Designing an antibody against a ferredoxin-like protein

A glutamate sat on a short helix in the middle of the site, with a nonpolar patch to one side and more acidic residues to the other. It belonged to our target, a sequence from indolepyruvate ferredoxin oxidoreductase subunit alpha of Ahrensia kielensis. All structures and outcomes here came from a predictive model, and real binding may differ.

The target sequence was: MALVIISPCLDIKDGICTTSCPVDCIYEGERMFYIHPTECIECGMCETICPVDAIRYDDEVPQGEEEFAALNDTVFRGVDGSLNEPGGWKKGQKPLSDPQKLKSLTEK

The starting antibody Fv was: VH: EVQLQQSGPELVKPGASVKMSCKASGYTFTKSIMHWVKQKPGQGLEWIGYIVPLNGNTKYNEKFKGKATLTSDKSSSTAYMELSSLTSEDSAVYYCARLGRFGYWGQGTLVTVSA VL: DIVMTQSPATLSVTPGDRVSLSCRASQSVNSFLHWYRQKSHESPRLLIKYANMLQSGIPSRFSGSGSGSDFTLSINSVEPEDVGVYYCQNGYNNSFTFGSGTKLEIK

This is the structural model for those sequences.
């Protein structure tokens, strides 16, 4: 169980959520932020401060947002399917490459 | 089944310190945050602060900075709160809790400060 | 800090009455408002999360409504076991403040 960032974050990238995370498990991507699925401790602090309501518990994702929710896992997976565990986000580090799925979801 | 078992009541003198415990079971202790709440007799609930067992990070209500110190021990799944420089204003029941969507509370620890 | 104001402070009712308990936040908390009930000599119990989500095991006569800064807990037919103190609790913006409570009594 973790929290996930979904489509309202796309191309907004407010980022205030990163200041609330007590374990630094929220990572900057190119077009949105992502929450690491196993570093997250399910505290919910990021959900309440997001100005665009882009953060949900992974068992309370709205209908139609399932593909966006899945990107929070996909972005941390290597080609062999293994989950990378970066050990915490540092402000100013190079943004993660957005999953290819994100680009295809949004070019319509 | 989630349970938060708190240590027993404490009778202490003004100026002393007291340390109480909250033992968690039924969930992964390091995959949560532990809050502490004060309730004076016949009065409402007052948030003290939280600890993150995974990394030891804490946040305090400004009113309780210098009064309360939160720690935890991952190996025993136990959170601790120490209250220092006790006065009669510190006489209360103190709860550990998982607040928000979880809503689990310990049974409370009664602290009585008496000369 | 977000101040949570509850009214009335005490509510005395007859079994079967419909009652409404008010909680007002000093600024918007969106839907991040939780309701607890504390019976005498017990720890608080979560009744409703996110303003309107009734918790498992809580009777359906309880309901919550509101968003932003004004919230209501309703009991559509009060029963004797509903006595206790009801607290609202803000979860917005890493603020964890409680309201002052509404004591519900049976006449």
């Amino acid at each position: 169980m973790a929290l996930v960032i979904i489509s309202p974050c796309l191309d907004i990238k407010d980022g205030i959520c990163t200041t609330s995370c007590p374990v630094d498990c929220i990572y900057e991507g190119e077009r949105m932020f992502y929450i690491h699925p196993t570093e997250c401790i399910e505290c919910g602090m990021c959900e309440t401060i997001c100005p665009v309501d882009a953060i949900r518990y992974d068992d309370e994702v709205p209908q139609g947002e399932e593909e966006f929710a899945a990107l929070n896992d996909t972005v941390f997976r290597g080609v062999d399917g293994s989950l990378n565990e970066p050990g915490g986000w540092k402000k100013g580090q190079k943004p993660l490459s957005d999953p290819q799925k994100l680009k295809s979801l949004t070019e319509k | 089944e989630v349970q938060l078992q708190q240590s027993g009541p404490e009778l202490v003198k003004p100026g002393a310190s007291v340390k109480m415990s909250c033992k968690a079971s039924g969930y992964t202790f390091t995959k949560s945050i532990m809050h502490w709440v004060k309730q004076k007799p016949g009065q409402g609930l007052e948030w003290i602060g939280y600890i993150v067992p995974l990394n030891g990070n804490t946040k305090y209500n400004e009113k309780f900075k210098g009064k309360a110190t939160l720690t935890s021990d991952k190996s025993s799944s136990t959170a601790y709160m120490e209250l220092s420089s006790l006065t009669s204003e510190d006489s209360a029941v103190y709860y550990c809790a998982r607040l928000g969507r979880f809503g689990y509370w310990g049974q409370g620890t009664l602290v009585t400060v008496s000369a | 800090d977000i101040v949570m104001t509850q009214s009335p402070a005490t509510l005395s009712v007859t079994p079967g009455d419909r009652v409404s308990l008010s909680c007002r936040a000093s600024q918007s908390v969106n839907s991040f408002l939780h309701w607890y009930r504390q019976k005498s000599h017990e720890s608080p119990r979560l009744l409703i999360k996110y303003a309107n989500m009734l918790q498992s095991g809580i009777p359906s006569r309880f309901s919550g409504s509101g968003s932003g800064s004004d919230f209501t807990l309703s009991i559509n037919s009060v029963e004797p076991e509903d006595v206790g103190v009801y607290y609202c609790q803000n979860g917005y913006n890493n603020s964890f403040t409680f309201g002052s409570g509404t004591k519900l009594e049976i006449k």

Numbering ran sequentially along each chain, without an antibody scheme. I labelled antibody residues heavy-chain or light-chain; the rest were the target's.

The first variant combined heavy-chain K31N and G100Q with light-chain F32K. The lysine had hydrogen-bonded to the backbones of T38 and C40, the glycine had no steady partner, and the phenylalanine had rested against T48 and that central glutamate, E47. Computed binding went down sharply. No reliable pose emerged to explain why.

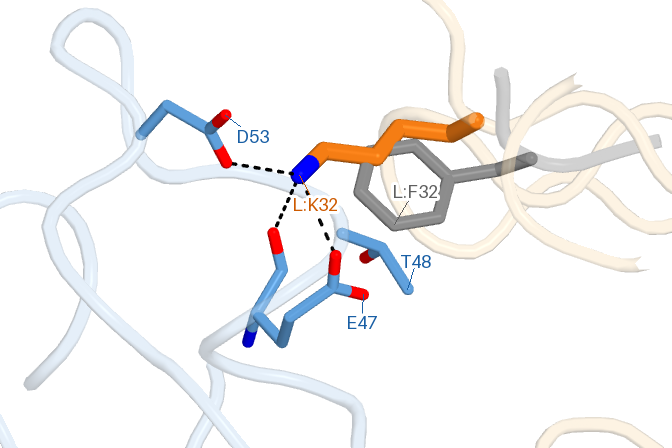
Light-chain F32K is shown near E47, T48 and D53, with the old side chain gray, the new one orange and target residues blue. Each close-up shows one of several predicted models, with close polar atoms joined by dashes; the text goes by what most predictions agree on, which may be fewer bonds.

The next variant joined light-chain F32K, beside E47 and T48, to heavy-chain V52L and L54Y, where the old residues had touched P22 and V23 respectively. It came out far ahead in the prediction and became the best design so far. In a shifted pose, the leucine reached P22 and C43, the tyrosine covered P22, V23 and I41, and the lysine formed a salt bridge with E47. Broader nonpolar coverage and complementary charge probably both helped.

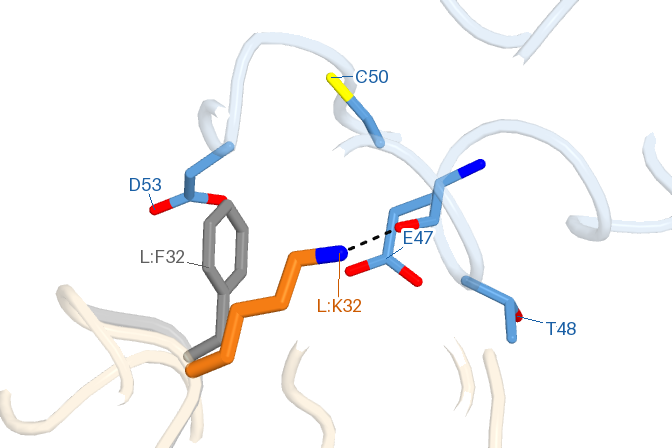
Light-chain F32K is shown near E47, T48, C50 and D53, with the old binder laid onto the new pose.

Onto that design went heavy-chain I33V and R101D and light-chain N30F. The isoleucine had touched M45, the arginine Y57 and D59, and the asparagine had grazed P51 through D53. The swaps were predicted to weaken binding greatly. The model could not place the antibody confidently, though an aspartate facing D59 might have been repelled.

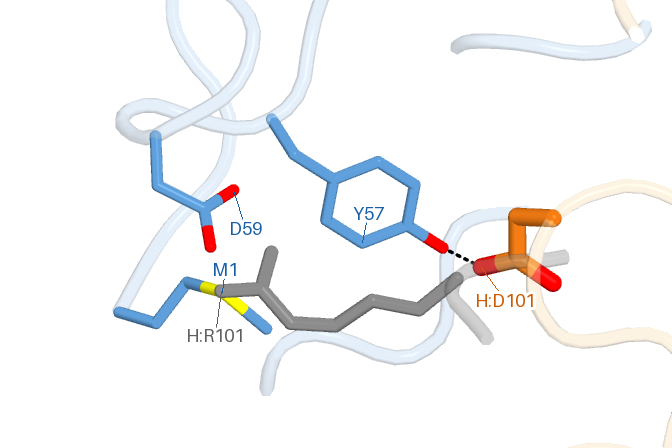
Heavy-chain R101D is shown near Y57 and D59.

Heavy-chain I33V returned with heavy-chain Y54L and light-chain N52D, altering the M45 contact, the ring over P22, V23 and I41, and a position without steady contacts. Computed binding fell steeply. Valine still met M45, but leucine held only P22, and light-chain K32 lost its E47 salt bridge. Uncovering the nonpolar patch was a likely cost.

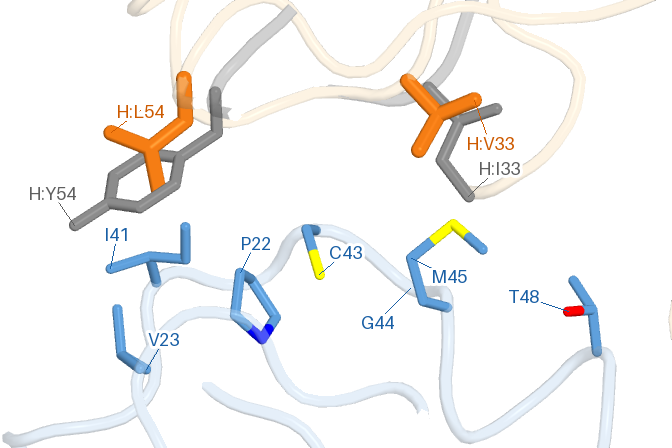
Heavy-chain Y54L and I33V appear with P22, V23, I41 and M45.

Then came heavy-chain K31S and Y54L, both at that patch, and light-chain K32F, at the E47 salt bridge. This variant finished far behind in the prediction. Serine gained a hydrogen bond to the I41 backbone, which apparently could not offset leucine's shorter reach and phenylalanine's lack of charge.

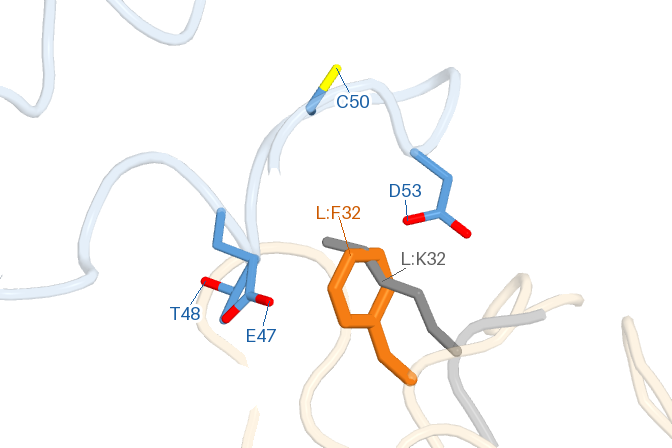
Light-chain K32F appears beside E47, T48 and D53.

Heavy-chain K31N, I33P and G100Q replaced residues that had touched I41, M45 and, faintly, Y57. They were predicted to improve binding and were carried forward. Asparagine and proline kept the old partners, while glutamine hydrogen-bonded to E47 and the G44 backbone and lay against T48, plausibly filling space that glycine had left empty. Notice that every swap from the first variant was now in the best design so far: their effect evidently depended on the surrounding residues.

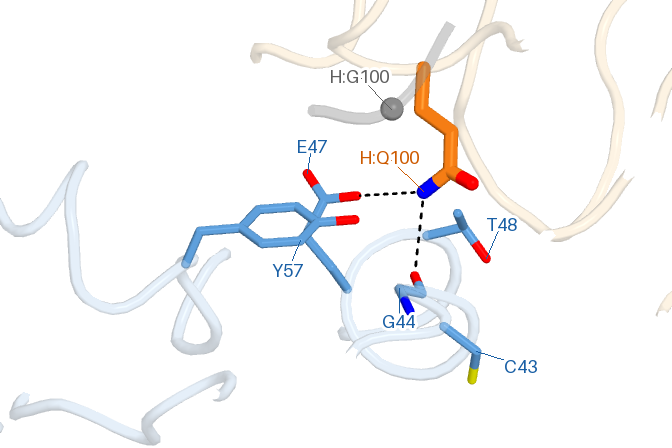
Heavy-chain G100Q is drawn with G44, E47, T48 and Y57.

Heavy-chain N31M and P33K revisited the I41 and M45 contacts, alongside light-chain N94S, where asparagine had brushed M45, T48 and I49. The set was predicted to be very harmful. Both heavy-chain positions kept their partners, but the pose moved, parting heavy-chain L52 from P22 and heavy-chain Q100 from T48. Perhaps the longer side chains fitted this pose poorly.

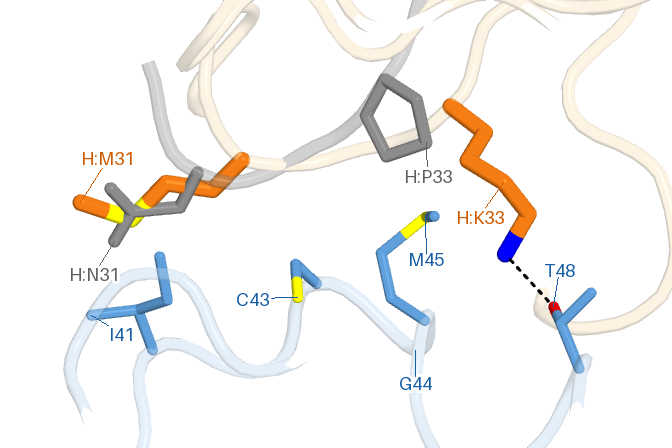
Heavy-chain N31M and P33K are shown near I41, C43 and M45.

Another variant carried heavy-chain N55R and R101A with light-chain S31Q and G91L. The old arginine had paired with D59 and E60, the serine had bonded to D53, and the asparagine and glycine had skimmed P22 and T48 respectively. Computed binding dropped a long way. Contacts with P22 and T48 grew closer, but alanine held nothing, so the missing salt bridges probably outweighed those gains.

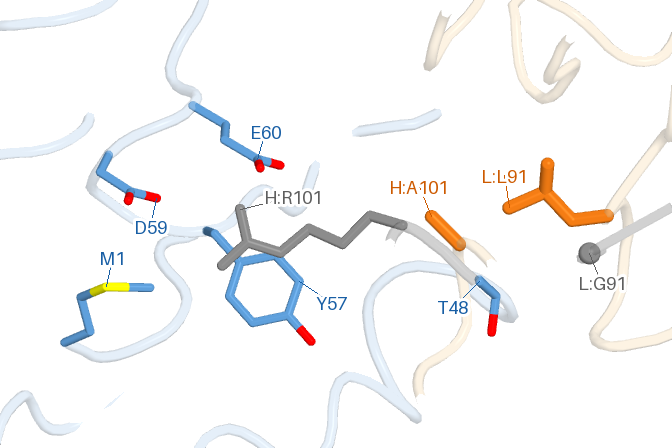
Heavy-chain R101A and light-chain G91L appear with T48, Y57, D59 and E60.

Heavy-chain F102K came with light-chain K49G and Y50F. The old residues had, in order, grazed Y57, paired with E60 and hydrogen-bonded to E47. Together the swaps were predicted to be harmless, but brought no gain and were not kept. The new lysine took up a salt bridge with E60, perhaps compensating for the one removed, and the new phenylalanine lay against E47 and R56.

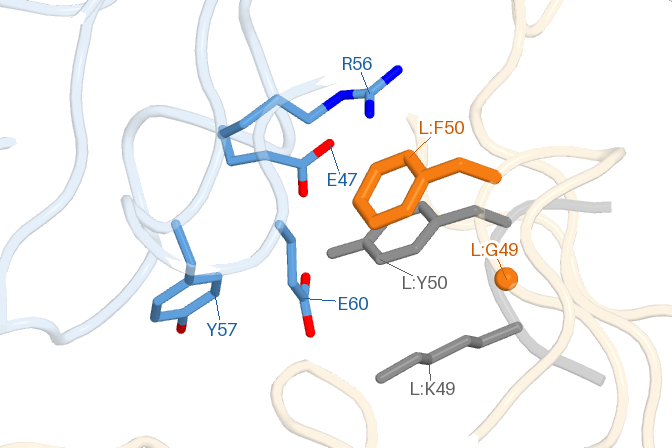
Light-chain Y50F and K49G are shown near E47, R56 and E60.

Next were heavy-chain N57E and light-chain G91Y and S95T, at positions where only the glycine had even brushed the target, at T48. Predicted binding stayed about level, and the best design so far stood. The tyrosine hydrogen-bonded to E47, but heavy-chain Q100 let go of E47 and heavy-chain R101 of E60, suggesting an even trade.

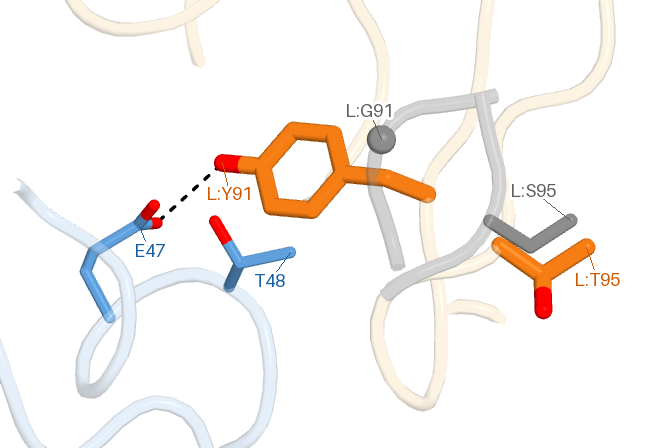
Light-chain G91Y and S95T are drawn with E47 and T48.

Heavy-chain R101D was then combined with light-chain Y92E and N93L. The arginine had engaged Y57, D59 and E60, the tyrosine I49 and P51, and the asparagine's backbone T48. This was predicted to impair binding. The backbone bond survived, but aspartate made no steady contact and glutamate only faint ones. Added negative charge seemed ill suited to this acidic surface.

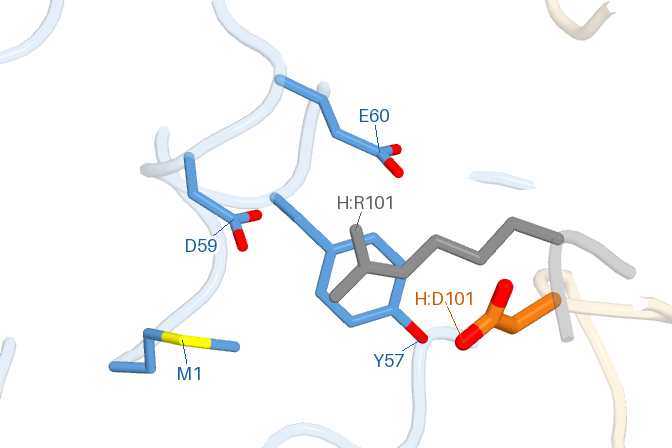
Heavy-chain R101D appears near Y57, D59 and E60.

Light-chain G91Y and S95T reappeared with light-chain F96Y and heavy-chain G103D. Of the old residues, light-chain F96 had leaned on T48 and light-chain G91 had grazed it. The combination was predicted to strengthen binding and became the best design so far. Light-chain Y91 hydrogen-bonded to E47 and covered T48, this time without costing heavy-chain Q100 its E47 bond. The other new residues made little or no contact, so why this combination allowed both bonds remained unclear.

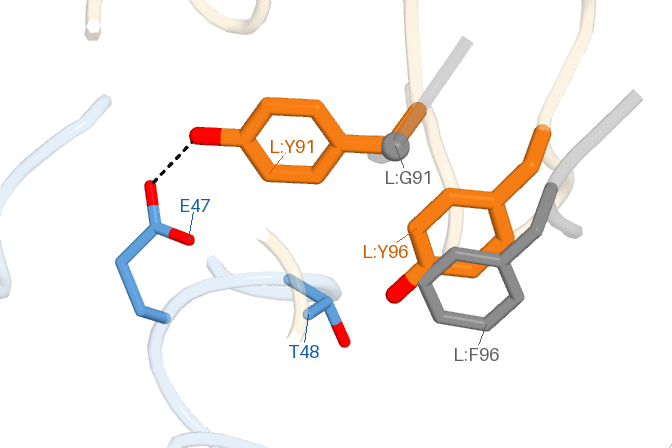
Light-chain G91Y and F96Y are shown beside E47 and T48.

From there, heavy-chain N31V, Y54L and Q100S and light-chain N93L changed the contacts with I41, the wider nonpolar patch, E47 and T48. Computed binding went down. Valine still met I41, but heavy-chain L54 reached only P22, and serine scarcely reached E47 or T48. Both of those side chains were probably too short.

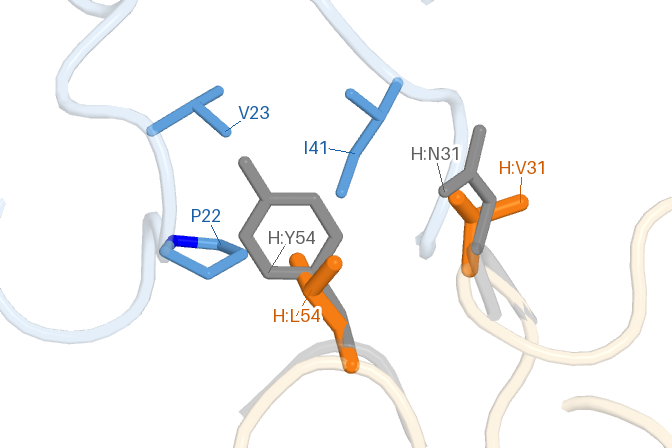
Heavy-chain Y54L and N31V appear with P22, V23 and I41.

Heavy-chain R101S and light-chain Y50W and Y96N replaced an arginine on Y57 and E60, a tyrosine on R56 and E60, and a tyrosine just reaching T48. The variant came out behind in the prediction. Tryptophan bonded to E47 while heavy-chain Q100 lost that bond, and serine and asparagine found no steady partners. A looser hold on E60 was a plausible cause.

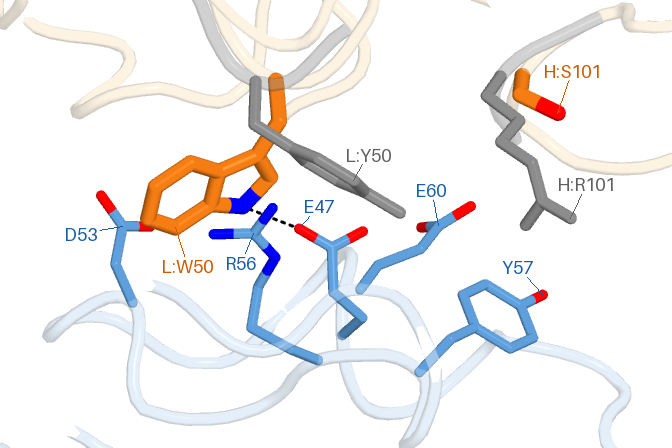
Light-chain Y50W and heavy-chain R101S are drawn with E47, R56, Y57 and E60.

Heavy-chain N31K, at I41, accompanied light-chain K32F and Y91G. The outgoing lysine had paired with E47 and D53, and the tyrosine had bonded to E47. These swaps were predicted to impair binding severely. The new lysine added a backbone bond to C43, but phenylalanine offered only packing and glycine hardly any contact. Heavy-chain Q100 also lost its E47 bond, so stripping that glutamate of polar partners likely did the damage.

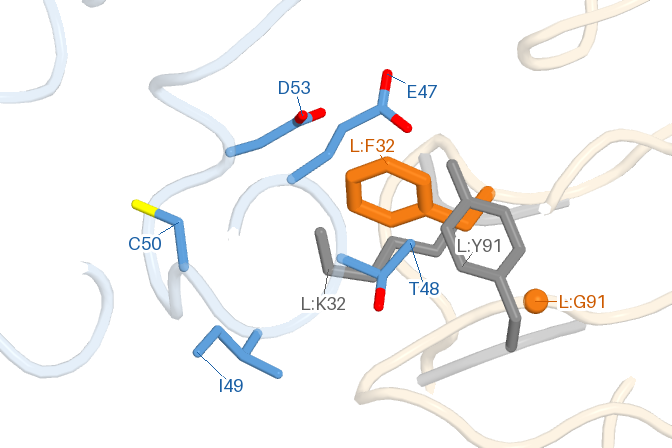
Light-chain K32F and Y91G are shown near E47, T48 and D53.

Heavy-chain N31K was also tried with heavy-chain Y50L and light-chain Y96R, where the old residues had touched I41, M45 and, lightly, T48. The result was predicted to be harmful. Each replacement kept its partner, so the direct contacts explained little. The cost may have been indirect, since heavy-chain Q100 lost its hydrogen bond to E47 and light-chain K32 its salt bridge there.

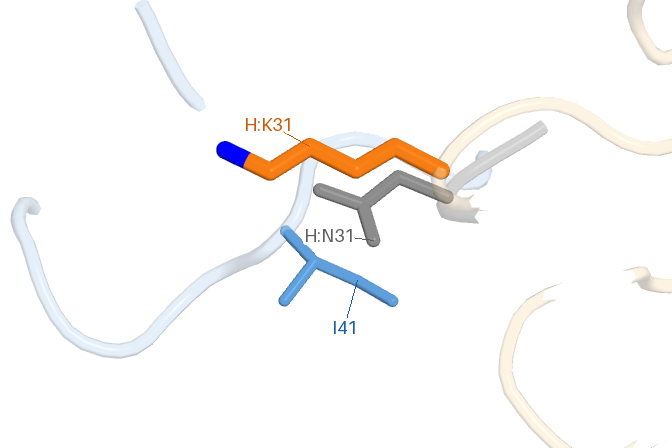
Heavy-chain N31K appears beside I41.

Heavy-chain R101Q and light-chain K49R and Y50L all replaced partners of E60. Computed binding declined. The new arginine preserved the lysine's salt bridge, but glutamine only brushed Y57 and E60, and leucine could not supply the tyrosine's hydrogen bond. Those lost polar contacts probably mattered.

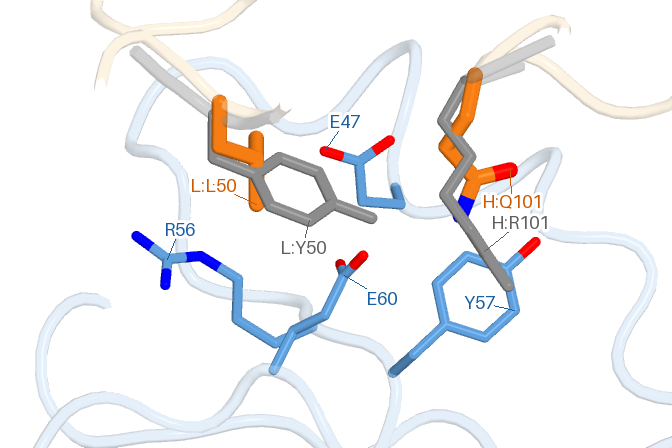
Light-chain Y50L and heavy-chain R101Q are shown near R56, Y57 and E60.

The overall best was therefore the twelfth variant, far ahead of the start in the prediction. It carried heavy-chain K31N, I33P, V52L, L54Y, G100Q and G103D, with light-chain F32K, G91Y, S95T and F96Y.

Its sequence was: VH: EVQLQQSGPELVKPGASVKMSCKASGYTFTNSPMHWVKQKPGQGLEWIGYILPYNGNTKYNEKFKGKATLTSDKSSSTAYMELSSLTSEDSAVYYCARLQRFDYWGQGTLVTVSA VL: DIVMTQSPATLSVTPGDRVSLSCRASQSVNSKLHWYRQKSHESPRLLIKYANMLQSGIPSRFSGSGSGSDFTLSINSVEPEDVGVYYCQNYYNNTYTFGSGTKLEIK

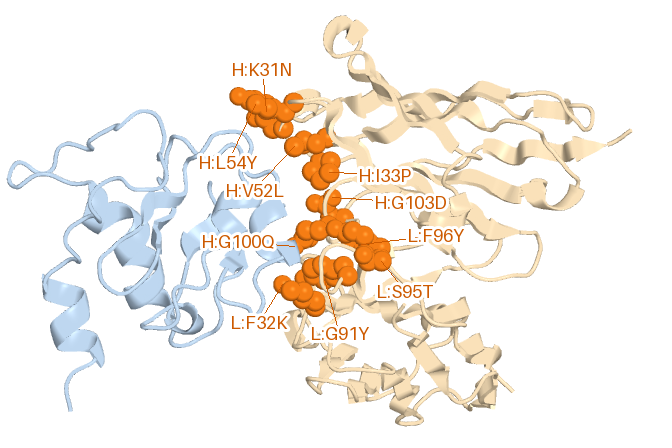
The whole final complex shows the target in pale blue and the binder in pale orange, with side chains that differ from the start as orange spheres.

So what did this target want? Because swaps always came in groups, each preference was an inference. The predictions favored surrounding E47 and T48 with a positive charge and hydrogen-bond donors long enough to reach: light-chain K32, which also paired with D53, light-chain Y91 and heavy-chain Q100. Over P22, V23 and I41 they favored a broad aromatic ring, heavy-chain Y54, beside heavy-chain L52, while heavy-chain P33 and Y50 gave M45 nonpolar company. Near Y57 and E60 they favored heavy-chain R101, supported by another basic residue such as light-chain K49.

The predictions disfavored trading heavy-chain Y54 for leucine, returning light-chain K32 to phenylalanine, and replacing heavy-chain R101 with a neutral or acidic side chain. Every variant carrying one of those changes came out behind in the model, even when it gained contacts elsewhere.